Interviewer: The target is a bacterial carrier domain-containing protein: MSLEKNIAEVFALPESAVVDGLALSDIPAWDSLAHMMLIVRLEETYQIQFSGDEIADLRSVGDIRATLQGHGASV

The starting antibody Fv is: VH: EVQLVQSGAEVKKPGASVKVSCKASGYTFTSLVIHWVRQAPGQGLEWIGYIITDAGYPTYRRKFQGRVTMTADTSTSTVYMELSSLRSEDTAVYYCARRLSRYQGLGFYYWGQGTLVTVSS VL: DVQVTQSPSSLSASVGDRVTITCRSSQSVGEVLGIIFLSWYLHKPGKAPQLLIYEASKRVSGVPDRFSGSGSGTDFTLTISSLQPEDFATYYCQQKNSEQLTFGQGTKVEIK

Structure prediction before any mutation:
């Protein structure tokens, strides 16, 4: 499952709306619960563990991609 | 410099449609969403919705669902907002607006100059 | 629907006065990761709104330090510590939560 599809499912967006320039703060469904649900899903999908600082600093789809790449994920 | 330049004033009759343009420059057009806000005479600011410019995906305030259509043309760096079934209450100045950066939670720093739409019989 | 009410709706003050404007939301304003979705704007006739404060308390670069914002949850305040002639304007708060993005009705500040 692509990064875009994982994000789209958490935030109830069409996959085509998930682009690197999309700020999480522009997503209506983005709240603290949805943020943590996304983190758990990504940790399970990519078999990584985000640090607390990483969790707090994810502010866009591009940030999510770059952070996953920093953990060695192919995204 | 970042600029948002809107199309000129429009006069419409009730029941018609209006399409306002907002041409962006000075930044990567696909990197940020564009919001639309209006102000009717003697009234406050009212948020209409936004469009994810790269994806062409809009989100509308519930009040406007069914009457508003937002589109983006990446080749001209222009967004459009079309409002249909116009009523006298739709008389307003319409603004496009953009946040300062994608990292800030809320706050429209860049605004178009505004487009007056007058709906009168 | 989220209703956002500013108080007062209008006021008159002299240069040098301390002005306080309140913003009350009918639902909690959105907050994620310490980011409070509350902004303040200055608006003069014939001009586009000007962002003053974002994330409840952060001043935009170039905004004078006489402007400050505070608050959380449903109650927020914009303070102008020493009113200047150029501060004559209408002020708006703006909130976002999971329901909608909403502007307050505005507060008109008139300089005597």

Designer: All structures and binding effects described here are computer predictions, not laboratory measurements.

Interviewer: Numbering each chain sequentially, what does VH Y50G in CDR-H2 do?

Designer: It ties by the score, so the starting design remains the current lead. Glycine gives up tyrosine's packing and backbone hydrogen bond with target Asp26. New contacts with target Leu13, Gly21 and Pro28 may compensate.

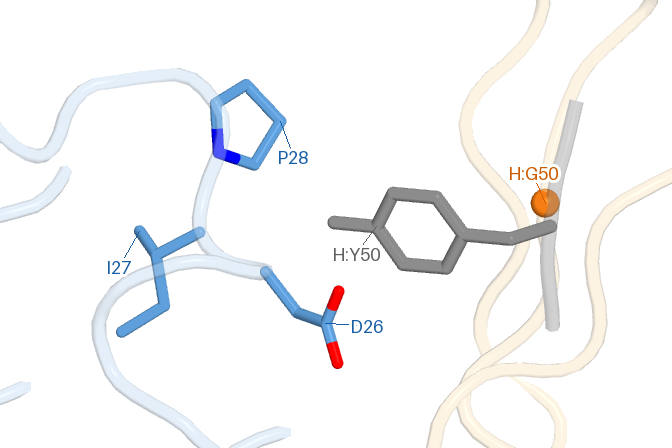
VH Y50G, with the old side chain gray, the new residue orange, and target Asp26, Ile27 and Pro28 blue. Only one of the repeated predictions is pictured each time, with dashes for its possible hydrogen bonds; the text goes by what most predictions agree on, which may be fewer bonds.

Interviewer: And VH R102S, in CDR-H3?

Designer: Superior by the score, it becomes the current lead. Arginine's hydrogen bond to target Ser60 disappears, but VH Gln104 and the VH Gly105 backbone now bond to target Ser25, replacing a bond from VH Arg99. The smaller residue may let the loop resettle, although CDR-H2 loses some contacts.

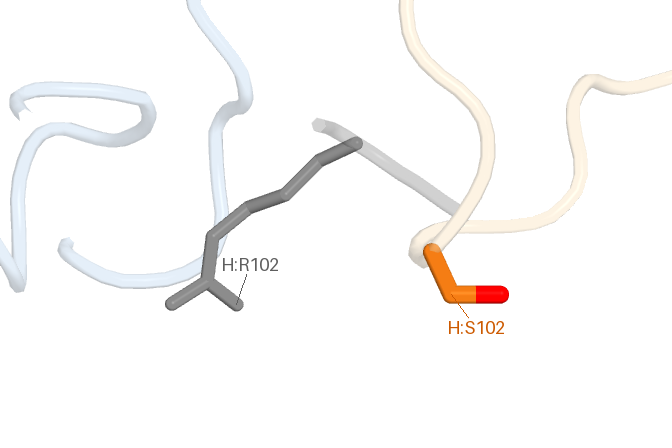
VH R102S, with the old binder overlaid on the new pose.

Interviewer: What about VH Y50E and A55Y in CDR-H2, with R99M in CDR-H3?

Designer: That combination is far inferior, and the antibody cannot be placed reliably. Methionine cannot keep VH Arg99's salt bridge to target Asp26, and glutamate may add repulsion nearby, but no single swap can be blamed.

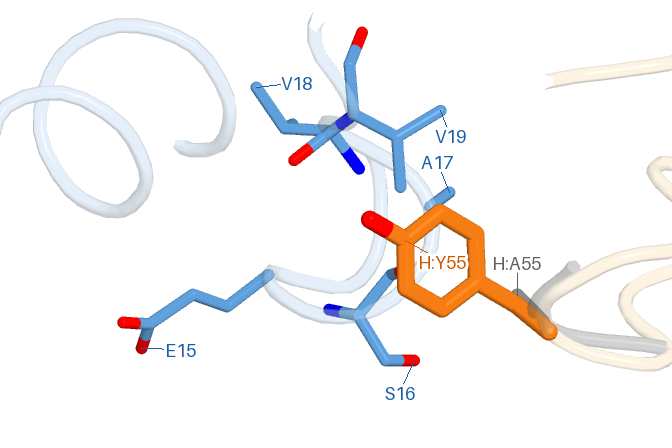
VH A55Y overlaid on the earlier pose, with target Glu15 through Val19.

Interviewer: How does VH D54W fare in CDR-H2?

Designer: By the score it is far superior, and it carries forward. Aspartate meets only target Val19, whereas tryptophan lies against Ala17, Val19 and Leu22 and hydrogen-bonds to the Ala17 backbone. Its broad ring and NH donor seem to suit this hydrophobic patch. VH Tyr50 also regains its bond to target Asp26, while CDR-H3's bonds to target Ser25 lapse.

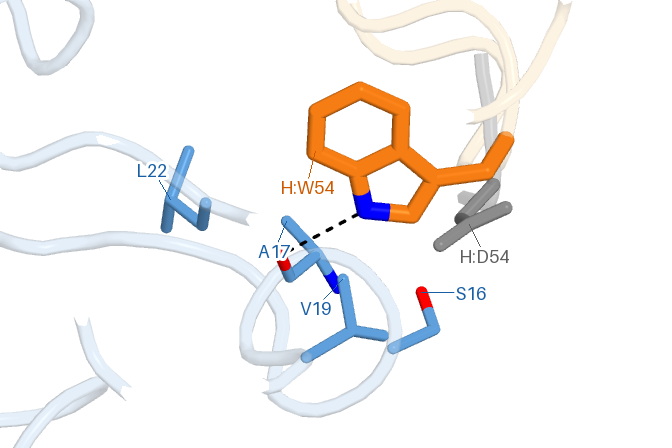
VH D54W with target Ser16, Ala17, Val19 and Leu22.

Interviewer: And VH W54N at that same position?

Designer: It is far inferior to the current lead. Asparagine hydrogen-bonds to the backbone of target Ser16 but loses tryptophan's packing, suggesting that a polar contact cannot substitute for covering the patch.

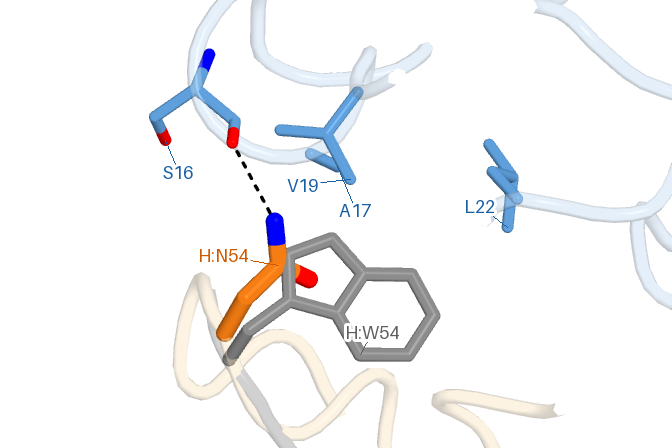
VH W54N with target Ser16, Ala17, Val19 and Leu22.

Interviewer: What happens with VH Q104P in CDR-H3?

Designer: The result is inferior by the score. Glutamine only grazes target Ser25 and Arg59, while proline rests against both, so lost contact is not the explanation. Proline may restrict the loop unfavorably.

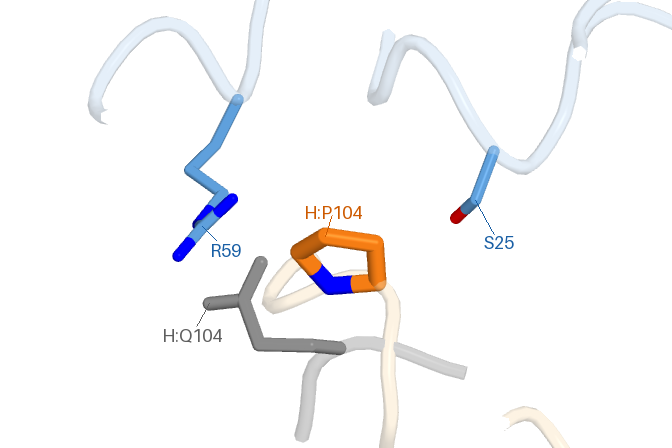
VH Q104P with target Ser25 and Arg59.

Interviewer: And VH W54Y in CDR-H2?

Designer: Tyrosine proves far inferior, leaving no dependable model of the complex. An aromatic ring alone appears insufficient: tryptophan's shape may be what lets it cover target Val19 and Leu22 while bonding to Ala17.

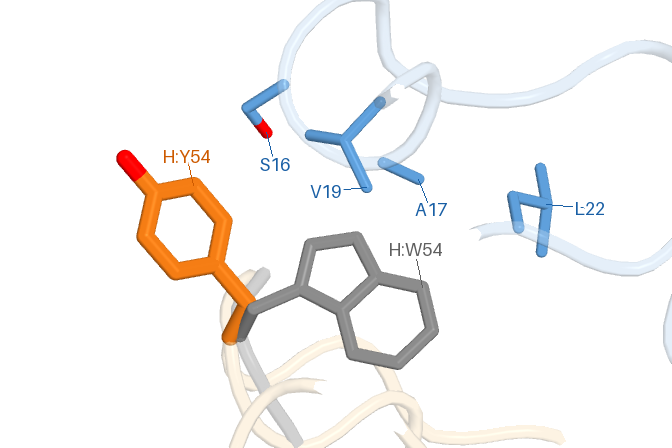
VH W54Y overlaid on the earlier pose, with target Ala17, Val19 and Leu22.

Interviewer: What does VH T59W do, further along CDR-H2?

Designer: It comes out inferior, so threonine stays. Both residues lean on target Pro28, and the added bulk finds no new partner. The contacts do not explain the drop.

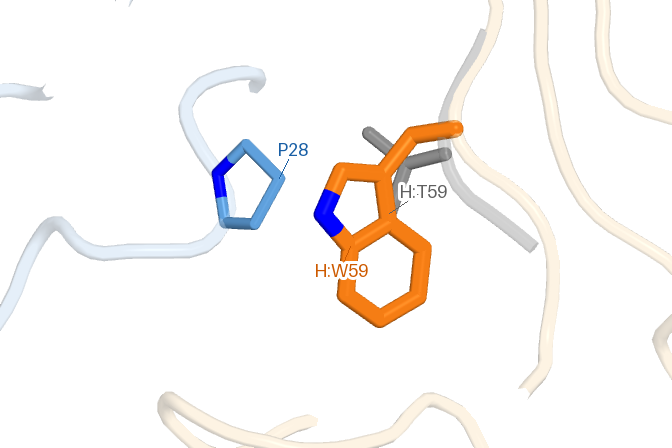
VH T59W with target Pro28.

Interviewer: How about VH Y57N in the same loop?

Designer: By the score, that is far inferior. Tyrosine spans target Leu13 and Pro14, whereas asparagine reaches only Pro14. Losing the ring's hydrophobic contact with the leucine is a plausible cause.

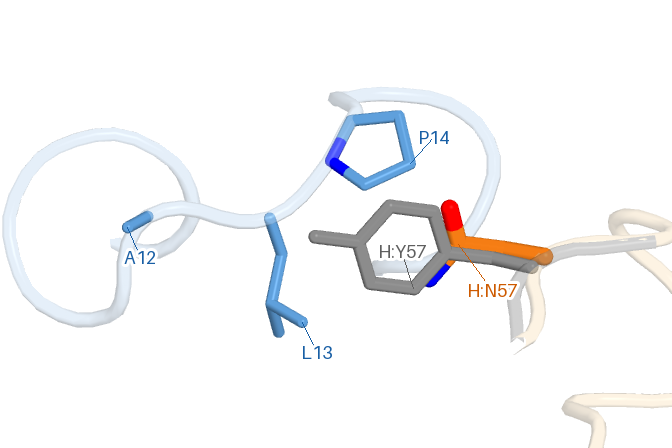
VH Y57N with target Ala12, Leu13 and Pro14.

Interviewer: This round combines VH Y50F, I52L and A55G, all in CDR-H2. What follows?

Designer: The variant is far inferior, and its placement is uncertain. In the current lead, VH Tyr50 bonds to the target's Asp26 backbone, while VH Ile52 and Ala55 sit against target Ala17. Removing a hydroxyl, moving a branch and deleting a methyl may together spoil that fit.

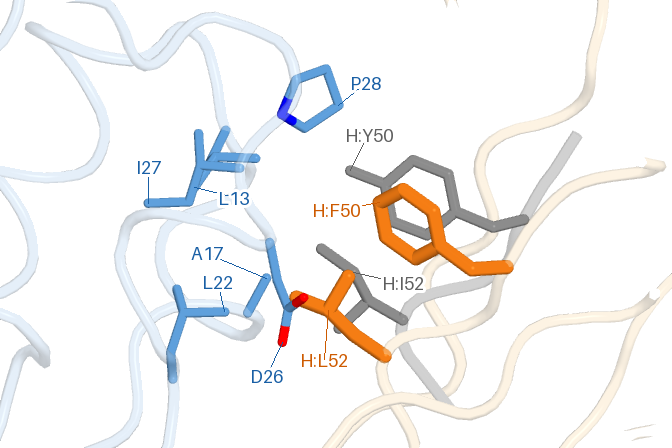
VH Y50F and I52L with target Leu13, Ala17, Leu22, Asp26 and Pro28.

Interviewer: What of VH F29K in CDR-H1, VH G107F in CDR-H3 and VL V32I in CDR-L1?

Designer: Together they are level with the current lead, which stays. Neither VH position holds a lasting target contact before or after. VL Ile32 keeps valine's contacts with target Trp30 and Asp31 and adds Ser32 and His35. Losses elsewhere, including VH Tyr50's hydrogen bond, may offset the gains.

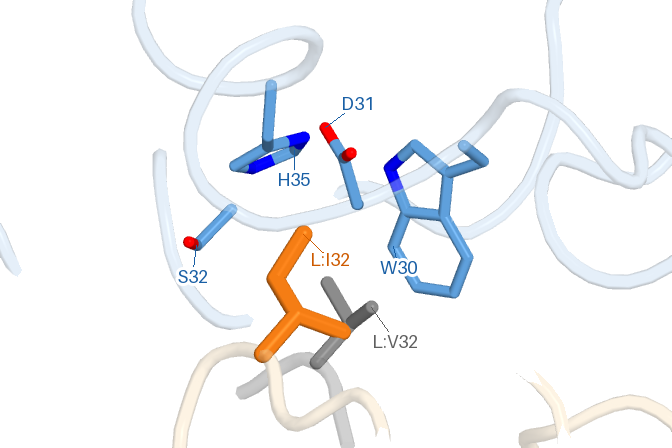
VL V32I with target Trp30, Asp31, Ser32 and His35.

Interviewer: And VL S98E, in CDR-L3?

Designer: The score is essentially unchanged, and the swap is not kept. Serine skims target Pro28 and Asp31, while glutamate brings a like charge near Asp31. A new bond from VL Lys96 to the target's Ser25 backbone may balance that repulsion.

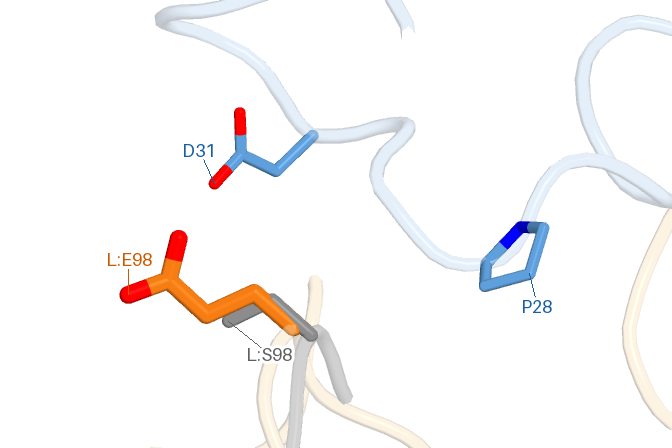
VL S98E with target Pro28 and Asp31.

Interviewer: What does VH Q104Y bring to CDR-H3?

Designer: An inferior design by the score. Glutamine's light contact with target Ser25 and Arg59 goes, and VL Ile35 also loses target Arg59. Given proline's result too, a flexible polar side chain may fit best here.

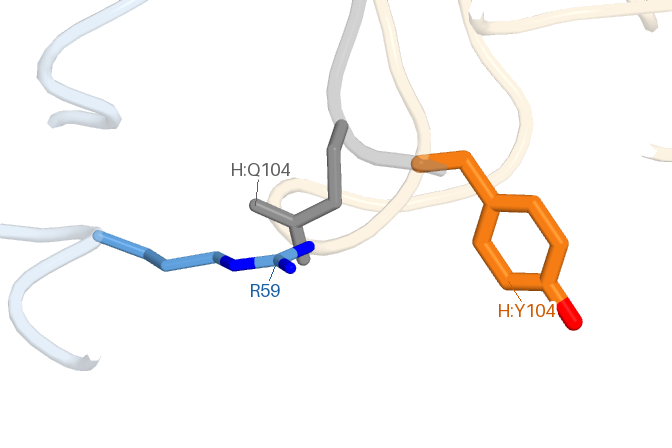
VH Q104Y with target Arg59.

Interviewer: How does VL V32E do in CDR-L1?

Designer: It draws about even, so valine stays. Glutamate retains the packing against target Trp30 and Asp31 and hydrogen-bonds to Ser32. However, VL Glu31 loses its own bond to that serine and VL Leu33 leaves target Ala56, possibly cancelling the benefit.

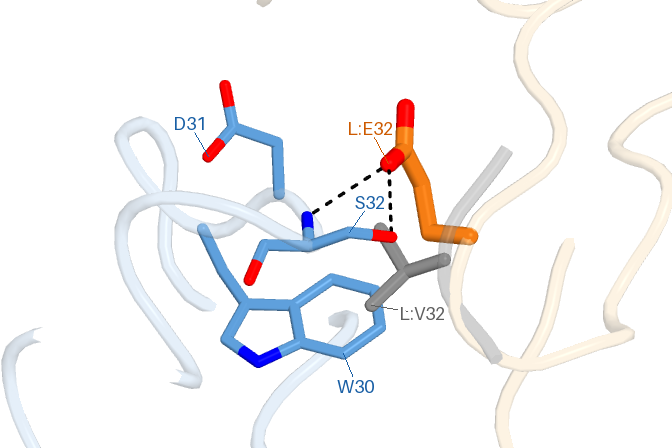
VL V32E with target Trp30, Asp31 and Ser32.

Interviewer: What about VL V29P, V60A and E99T, in CDR-L1, L2 and L3 respectively?

Designer: The trio is superior by the score and becomes the current lead. Only VL Thr99 makes a steady contact, meeting target Pro28 where glutamate does not. VH Tyr57 gains a bond to the target's Ala12 backbone, and VH Gln104 and Gly105 bond to target Ser25 again. Threonine's methyl may suit the proline ring, but the swaps' contributions cannot be separated.

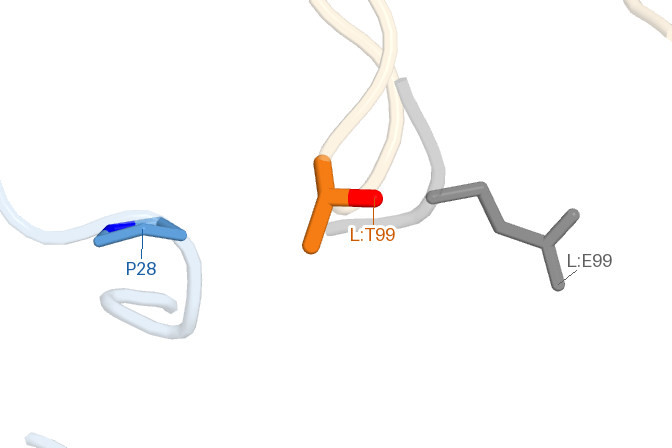
VL E99T with target Pro28.

Interviewer: And VH L32D in CDR-H1, together with VH W54D and VL T99E?

Designer: That set is far inferior. None of these acidic residues stays in contact: leucine's slight touch on target Asp26, tryptophan's hydrophobic patch and threonine's contact with target Pro28 all go. VH Ile52 and Tyr57 lose contacts too. Earlier rounds suggest that removing tryptophan contributes, though this one does not isolate it.

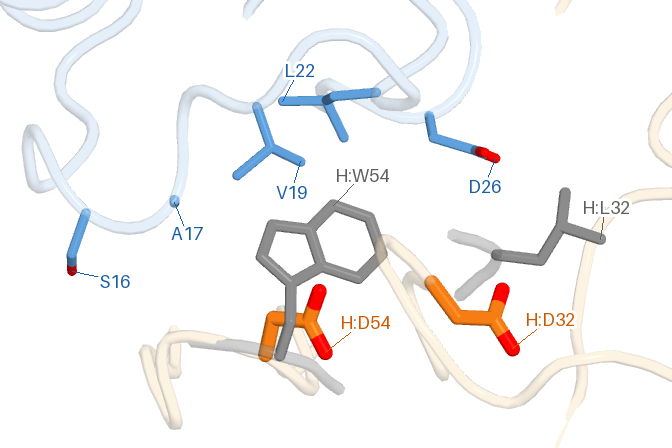
VH W54D and L32D with target Ala17, Val19, Leu22 and Asp26.

Interviewer: Which design is best overall?

Designer: The one carrying VH D54W and R102S with VL V29P, V60A and E99T. It is far superior to the start by the score, with a confidently predicted interface.

Its sequence is: VH: EVQLVQSGAEVKKPGASVKVSCKASGYTFTSLVIHWVRQAPGQGLEWIGYIITWAGYPTYRRKFQGRVTMTADTSTSTVYMELSSLRSEDTAVYYCARRLSSYQGLGFYYWGQGTLVTVSS VL: DVQVTQSPSSLSASVGDRVTITCRSSQSPGEVLGIIFLSWYLHKPGKAPQLLIYEASKRASGVPDRFSGSGSGTDFTLTISSLQPEDFATYYCQQKNSTQLTFGQGTKVEIK

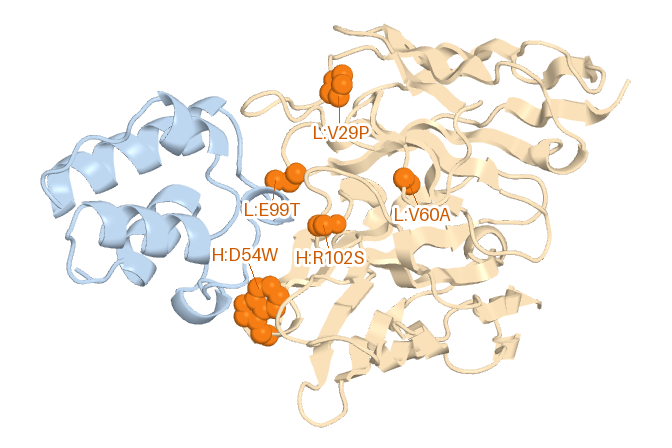
The final complex, with the target pale blue, the binder pale orange and changed side chains as orange spheres.

Interviewer: What does this target want from a binder?

Designer: The predictions most clearly favor large rings in CDR-H2: VH Trp54 over target Ala17, Val19 and Leu22, and VH Tyr57 over target Leu13 and Pro14, each also bonding to the target's backbone. In CDR-H3 they favor a small serine at VH 102 and a flexible, polar glutamine at VH 104.

The modelled interface also pairs VH Arg99 with target Asp26, sets VL Thr99 against target Pro28, and surrounds target Trp30 with hydrophobic VL Val32, Leu33, Ile35 and Phe37, though their individual importance is less certain. VL 32 tolerates glutamate, and VH 50 tolerates glycine.

The predictions argue against smaller residues at VH 54 or 57, tryptophan at VH 59, and proline or tyrosine at VH 104. Extra contacts alone do not ensure better predicted binding, especially when neighboring ones are lost.